# Designing a minibinder against a Synechococcus conserved domain protein

The target is a conserved domain protein from an unclassified Synechococcus.

Target sequence: MAYDNVCKYLAERFPEQFARWLVGEVAEPVQMLPTELSEEPVRADSVILLGLQQGILHLEFQTDPDPEIPFRMADYRLRLYRKYPQLPVHQVVIYLRKTTSERVFQTSFRLERLSHEFEVIRLWECNLPTNVDWPALLPFRVLSQVEHDSSQ

Starting binder sequence: SEAEEQLRRDERQLDRDMERLDRLLKRRKEARENGNDQEELRRVSREMRELLEESIRRYAGVERRAAAGDEDAADLFRHVLFAQFTMLVFLAQ

Backbone model:
Amino acid sequence: MAYDNVCKYLAERFPEQFARWLVGEVAEPVQMLPTELSEEPVRADSVILLGLQQGILHLEFQTDPDPEIPFRMADYRLRLYRKYPQLPVHQVVIYLRKTTSERVFQTSFRLERLSHEFEVIRLWECNLPTNVDWPALLPFRVLSQVEHDSSQ
Amino acid sequence: SEAEEQLRRDERQLDRDMERLDRLLKRRKEARENGNDQEELRRVSREMRELLEESIRRYAGVERRAAAGDEDAADLFRHVLFAQFTMLVFLAQ
């Protein structure tokens, strides 16, 4: 999808800004990691991996809720463990388009005793930092919540 | 209604604009990887500026409806702005 590629372009050009937004203060440099895990086919062009000093940030951008997202987050977490067994992984799904679907509230994958959790951001409910000049966030800020909402 | 039909046409047009944006992003990446082809880089920058200008003109009606309180137009216009700000980020590079 074009949104996936646009978001990937922004993250590729400004990786530190996404890391600071989603993780907080990070040591520089932040670098883009390969998303092809050579032992098995990589099927998700929407995957963005950022290598941090303290671990890995895995991003997924979604415009239409995909029912397979919880499984994909768990599956990719296990693939990352195989390749980087010593690094913690922070996983975030970011929904760009306002919706009433219950799928955008799912934060876990469960299969009997297997449970995997990940973070979810619904951009229309999110306030992005306003006191910094981070150009990569400008497109996302227009999709986010306005300052006058009484939430928080 | 005519207003609802126009909004759906604008939504479909935004999808096409996003595909054009995606293609321009890829073309610049390829031009840089293939020996910094200066003629192609200039063409891509010109086409991105043209797309931005077309977008501003094309969605002026959506902007006016959003300002008048139409929530569906406001939702669409936020995605229009997402694309336009991405084009601006691209052009600043």
């Amino acid at each position: 999808m074009a949104y996936d590629n646009v978001c990937k372009y922004l993250a590729e050009r400004f990786p530190e800004q996404f890391a600071r937004w989603l993780v907080g203060e990070v040591a520089e440099p932040v670098q883009m990691l390969p998303t092809e895990l050579s032992e098995e086919p990589v099927r998700a062009d929407s995957v963005i991996l950022l290598g941090l000093q303290q671990g890995i940030l895995h991003l997924e951008f979604q415009t239409d809720p995909d029912p397979e997202i919880p499984f994909r987050m768990a599956d990719y977490r296990l693939r990352l463990y195989r390749k980087y067994p010593q690094l913690p992984v922070h996983q975030v799904v970011i929904y760009l388009r306002k919706t009433t679907s219950e799928r955008v509230f799912q934060t876990s994958f469960r299969l009997e005793r297997l449970s995997h959790e990940f973070e979810v951001i619904r951009l229309w409910e999110c306030n992005l930092p306003t006191n910094v000049d981070w150009p990569a966030l400008l497109p996302f800020r227009v999709l986010s919540q306005v300052e006058h909402d009484s939430s928080q | 209604s005519e207003a609802e039909e126009q909004l759906r046409r604008d939504e479909r047009q935004l999808d096409r604009d996003m595909e054009r944006l995606d293609r321009l992003l890829k073309r610049r990446k390829e031009a840089r990887e293939n020996g910094n082809d200066q003629e192609e880089l200039r063409r891509v920058s010109r086409e991105m500026r043209e797309l931005l200008e077309e977008s501003i003109r094309r969605y002026a009606g959506v902007e006016r409806r959003a300002a008048a309180g139409d929530e569906d137009a406001a939702d669409l216009f936020r995605h229009v702005l997402f694309a336009q700000f991405t084009m601006l980020v691209f052009l600043a590079q």

All structures and binding effects here are computed predictions, not experimental measurements.

## Trial 1

What happens when the binder changes R to K at position 78 and L to P at position 81?

Prediction: The pair ranks far worse, with no reliable bound structure. In the starting binder's third helix, R78 grazes target V142 and L143, while L81 rests against V142. Proline probably disrupts that helix, though the two effects are not separated.

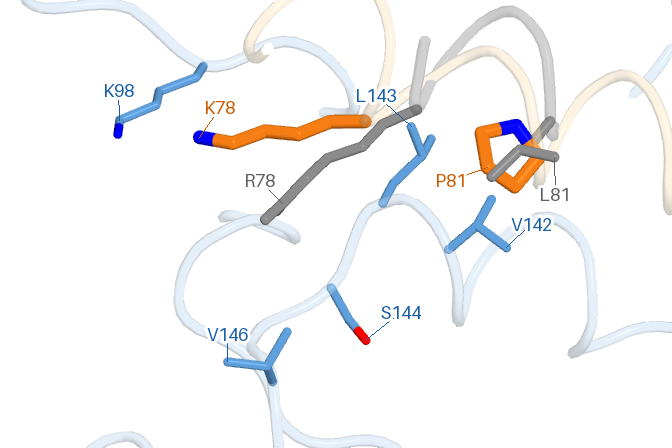
Replacements at binder positions 78 (R to K) and 81 (L to P), overlaid on the earlier pose, with old side chains gray, new ones orange and target residues, including V142 and L143, blue. Throughout, dashed lines are the polar contacts of just the one model drawn; the text follows the consensus of the predictions, so the two can differ.

## Trial 2

What does R to H at position 78 do alone?

Prediction: It is predicted to be neutral and is not kept. Histidine, like arginine, only brushes target V142 and L143, suggesting that this position contributes little.

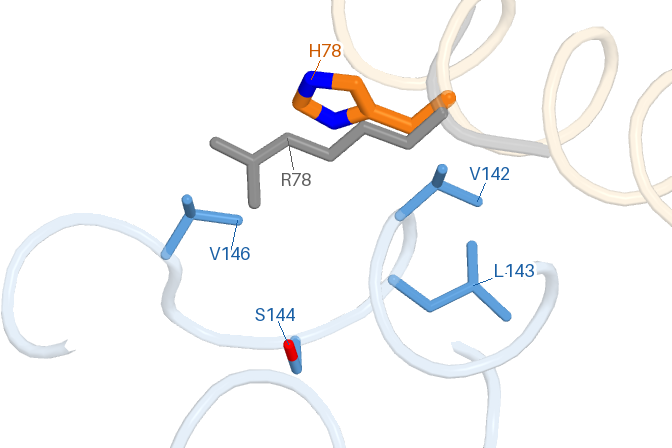
R to H at position 78, near target V142 and L143.

## Trial 3

How do F to Y at position 82 and F to L at position 90 fare?

Prediction: They are predicted to weaken binding greatly, and the binder cannot be placed with confidence. Binder F82 normally sits among target Y3, V6, P139, F140 and L143, while binder F90 meets target Y9. A hydroxyl may suit that nonpolar pocket poorly, but either replacement could be responsible.

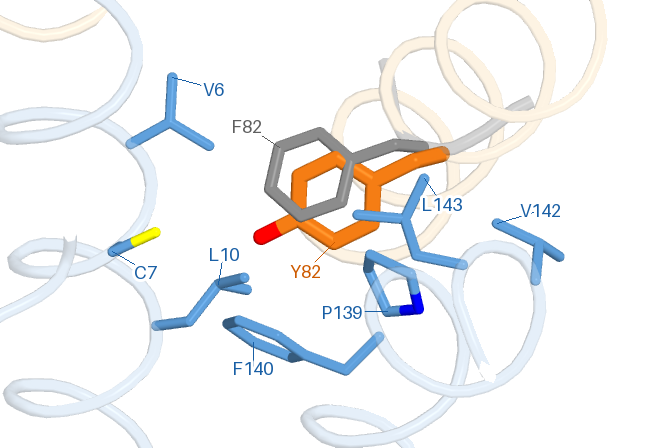
F to Y at position 82, overlaid on the earlier pose beside target V6, P139 and F140.

## Trial 4

What about F to T at position 82 with F to W at position 90?

Prediction: This ranks far worse and yields no dependable complex. Small, polar threonine would probably underfill the pocket, while tryptophan might crowd target Y9.

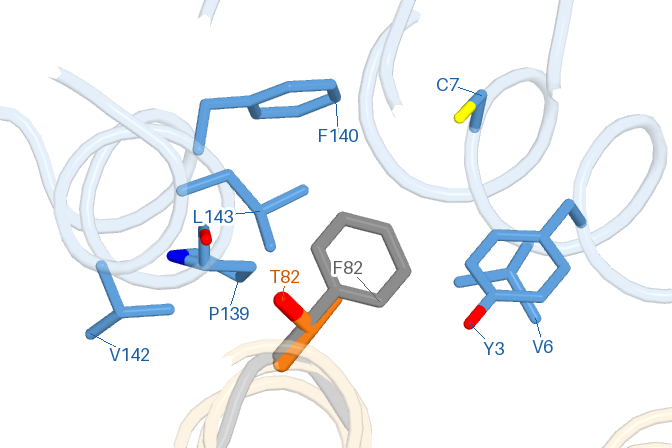
F to T at position 82, overlaid on the earlier pose among target Y3, V6 and P139.

## Trial 5

What follows from K to F at position 26 and V to A at position 89?

Prediction: The combination is predicted to impair binding. Binder K26 hardly reaches target N5, and phenylalanine finds no lasting partner. Binder V89 nestles against target L10, F14 and P135, whereas alanine only skims L10 and F14, so lost nonpolar packing is a plausible cause.

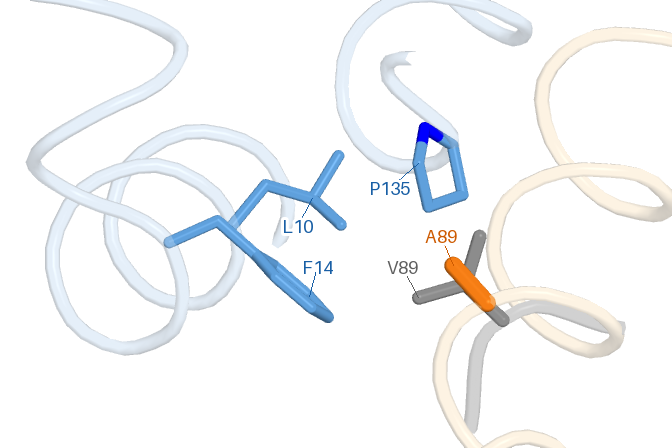
V to A at position 89, with target L10, F14 and P135.

## Trial 6

How does the binder respond to L to F at position 25 and F to W at position 82?

Prediction: It ranks far worse, without a trustworthy bound arrangement, and the starting design remains the running best. Binder L25 lies against target V6 and Y9, and binder F82 is already closely surrounded. Either site may lack room for a larger side chain.

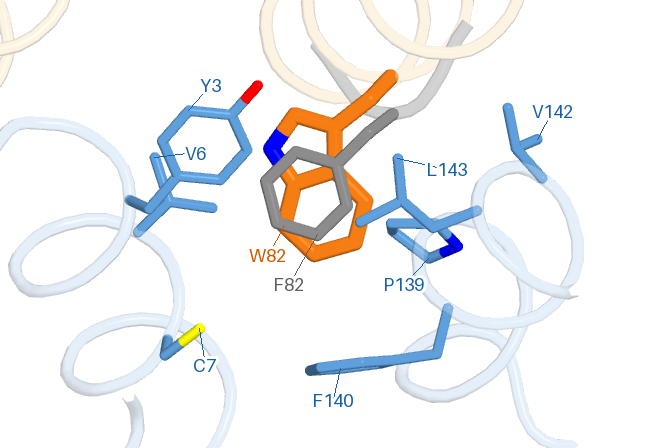
F to W at position 82, among target Y3, V6, P139 and L143.

## Trial 7

What is the effect of H to F at position 79?

Prediction: It is predicted to strengthen binding greatly, and F79 is carried forward in the running best. Histidine hydrogen-bonds to target Y3 and lies against Y3, R97 and L143. Phenylalanine gives up the bond, keeps those neighbours and adds target L96, suggesting that this patch prefers a nonpolar ring.

Contacts also shift elsewhere. Binder L14 reaches target Y3, binder D22 takes over from R28 in hydrogen-bonding to target Y9, and binder V89 loses its packing against target L10.

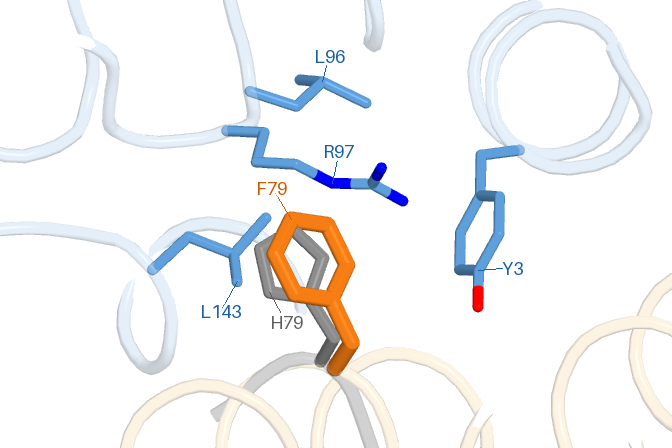
H to F at position 79, with target Y3, L96, R97 and L143.

## Trial 8

What comes of M to I at position 18 and D to V at position 22?

Prediction: Together they are predicted to be neutral, leaving the running best unchanged. Binder residue 18 keeps target Y3 and trades V6 for A2. Valine at 22 loses aspartate's hydrogen bonds to target N5 and Y9 but fits against A2 and N5, so gains and losses may cancel.

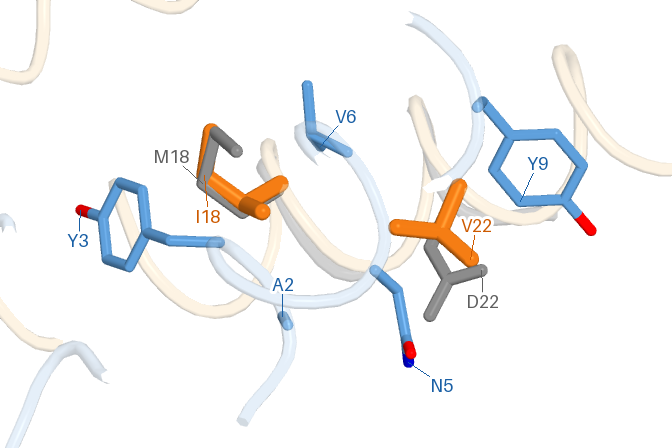
M to I at position 18 and D to V at position 22, near target A2, Y3 and N5.

## Trial 9

Where do M to E at position 18 and L to Y at position 25 leave the design?

Prediction: They are predicted to be strongly deleterious. Glutamate hydrogen-bonds to the target backbone at A2 and Y3 but lacks methionine's packing against Y3. Tyrosine bonds to target E12 and leaves V6, while binder D22 loses its bonds to target N5 and Y9. The new polar contacts apparently fail to repay these losses and the cost of partly burying a charge.

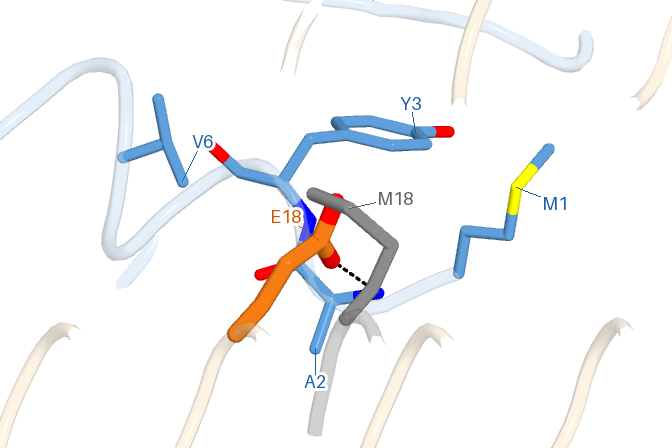
M to E at position 18, beside target A2, Y3 and V6.

## Trial 10

What does F to I at position 82 do by itself?

Prediction: It ranks far worse, and no convincing complex emerges. In the running best, F82 touches target Y3, V6, C7, P139 and L143. Isoleucine is also nonpolar, so the pocket seems to need the size and flat shape of phenylalanine.

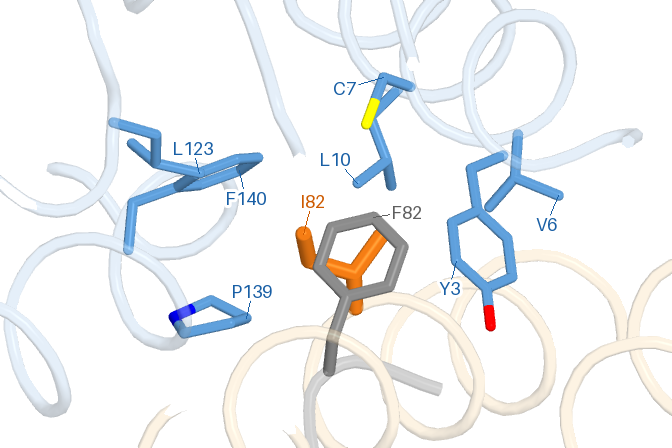
F to I at position 82, among target Y3, V6, C7 and P139.

## Trial 11

How do L to V at position 25 and F to M at position 79 compare with the running best?

Prediction: They are predicted to impair binding severely. The shorter valine keeps target Y9 but loses V6. Methionine retains all of phenylalanine's target neighbours, though a flexible chain may fit them less snugly. Either change could account for the drop.

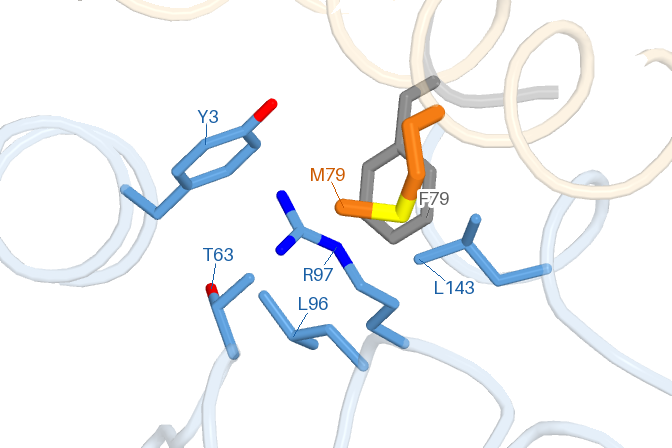
F to M at position 79, with target Y3, L96, R97 and L143.

## Trial 12

What results from F to I at position 79 and Q to L at position 93?

Prediction: The variant ranks worse. Isoleucine holds on to target Y3 but loses L96, R97 and L143. At the binder's end, leucine leans on target R13 and F14 but cannot make glutamine's hydrogen bond to R13. Both losses may contribute.

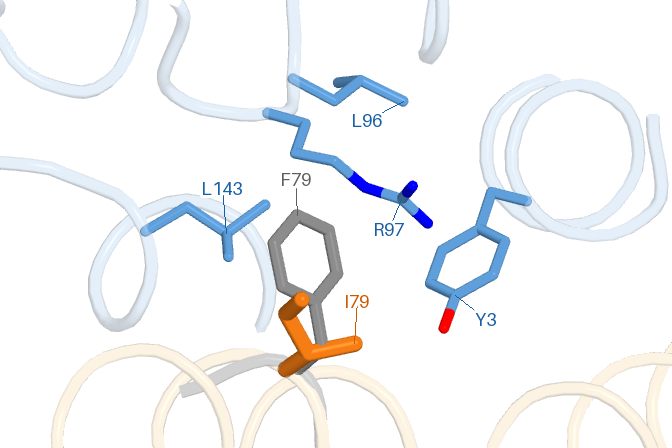
F to I at position 79, with target Y3, L96, R97 and L143.

## Trial 13

What happens with A to I at position 83?

Prediction: It is predicted to weaken binding. Alanine has no persistent target contact, and isoleucine only grazes target Y3. Binder Q93 gains a hydrogen bond to target Y9, but binder L14, D22 and K29 lose interactions with target Y3 or Y9. The added bulk may nudge the binder's first helix out of place.

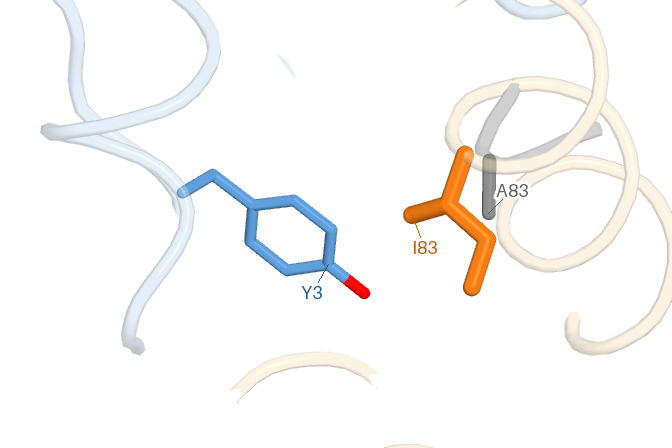
A to I at position 83, near target Y3.

## Trial 14

How does L to I at position 21 fare?

Prediction: It is predicted to be highly deleterious. Leucine sits against target V6, which isoleucine scarcely reaches, and binder L14, D22 and K29 again lose interactions. The two side chains are the same size, so the position of the branch probably matters.

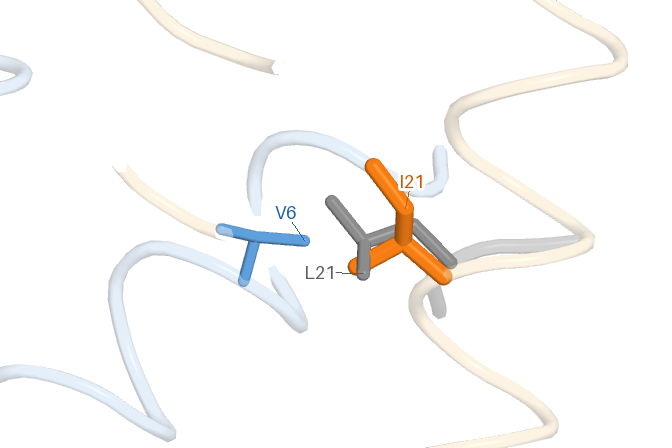
L to I at position 21, beside target V6.

## Trial 15

What do D to V at position 22 and K to Y at position 29 do together?

Prediction: They are predicted to improve binding, and both join the running best. Valine exchanges hydrogen bonds to target N5 and Y9 for packing against A2 and N5. Tyrosine gives up lysine's salt bridge to target E12 and lies against Y9 and E12. Close surface fit may be worth more here than those polar links.

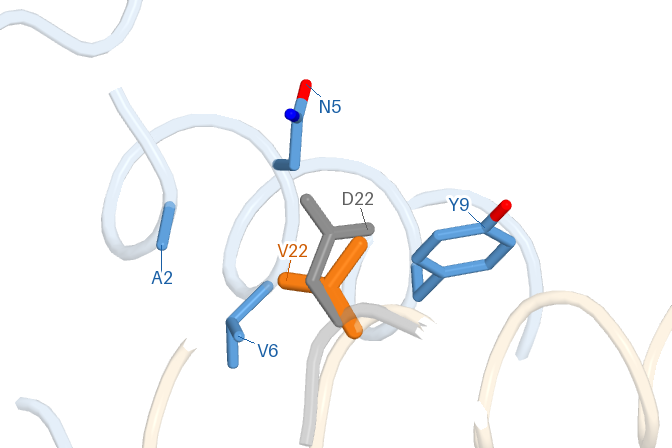
D to V at position 22, with target A2, N5, V6 and Y9.

## Trial 16

What is the outcome of F to Y at position 85?

Prediction: It ranks about the same and is not adopted. Either ring covers target L138, P139 and V142, so the hydroxyl appears to be accommodated without benefit.

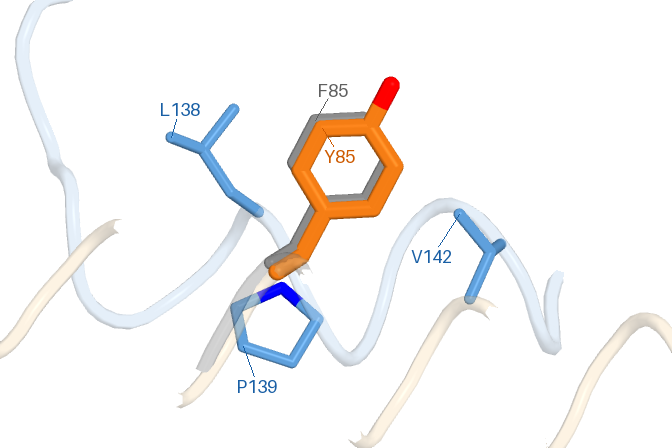
F to Y at position 85, beside target L138, P139 and V142.

## Trial 17

What does M to I at position 18 do on its own?

Prediction: It is predicted to be neutral, so methionine stays. Isoleucine again keeps target Y3 and swaps V6 for A2, apparently an even trade. This variant differs from that of trial 8 only by Y29, which indirectly suggests that the tyrosine supplies much of the gain in trial 15.

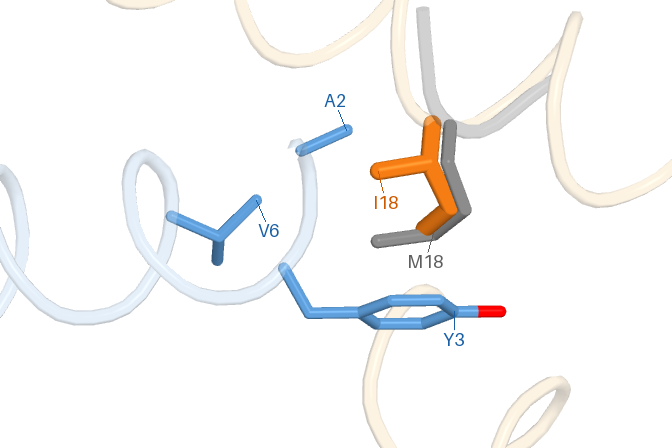
M to I at position 18, near target A2, Y3 and V6.

## Which design ranks best overall?

The design from trial 15 ranks best, far above the start, and its interface is confidently predicted. It carries D to V at position 22, K to Y at position 29 and H to F at position 79.

Final binder sequence: SEAEEQLRRDERQLDRDMERLVRLLKRRYEARENGNDQEELRRVSREMRELLEESIRRYAGVERRAAAGDEDAADLFRFVLFAQFTMLVFLAQ

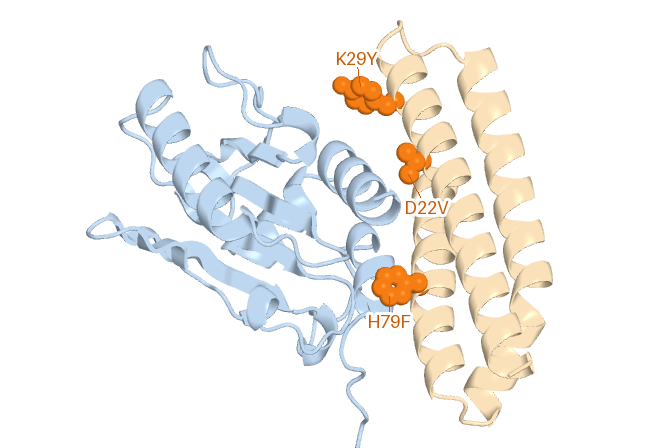
The final complex, with the target pale blue, the binder pale orange and side chains that differ from the start as orange spheres.

## What does this target want from a binder?

The predictions favor closely fitted, largely nonpolar side chains on the binder's first and third helices. On the third, they favor phenylalanine at 79, against target Y3, L96, R97 and L143, and at 82, in the pocket around target V6 and P139. Position 85 accepts phenylalanine or tyrosine, and valine at 89 appears worth keeping.

On the first helix, they favor leucine at 21, and probably at 25, against target V6, along with the pairing of valine at 22 and tyrosine at 29. Position 18 accepts methionine or isoleucine.

They disfavor isoleucine at 21, 82 or 83 and, judging from paired replacements only, other substitutes at 82, proline at 81 and a charge at 18. Hydrogen bonds and salt bridges are a poor guide on their own, since both predicted improvements give some up.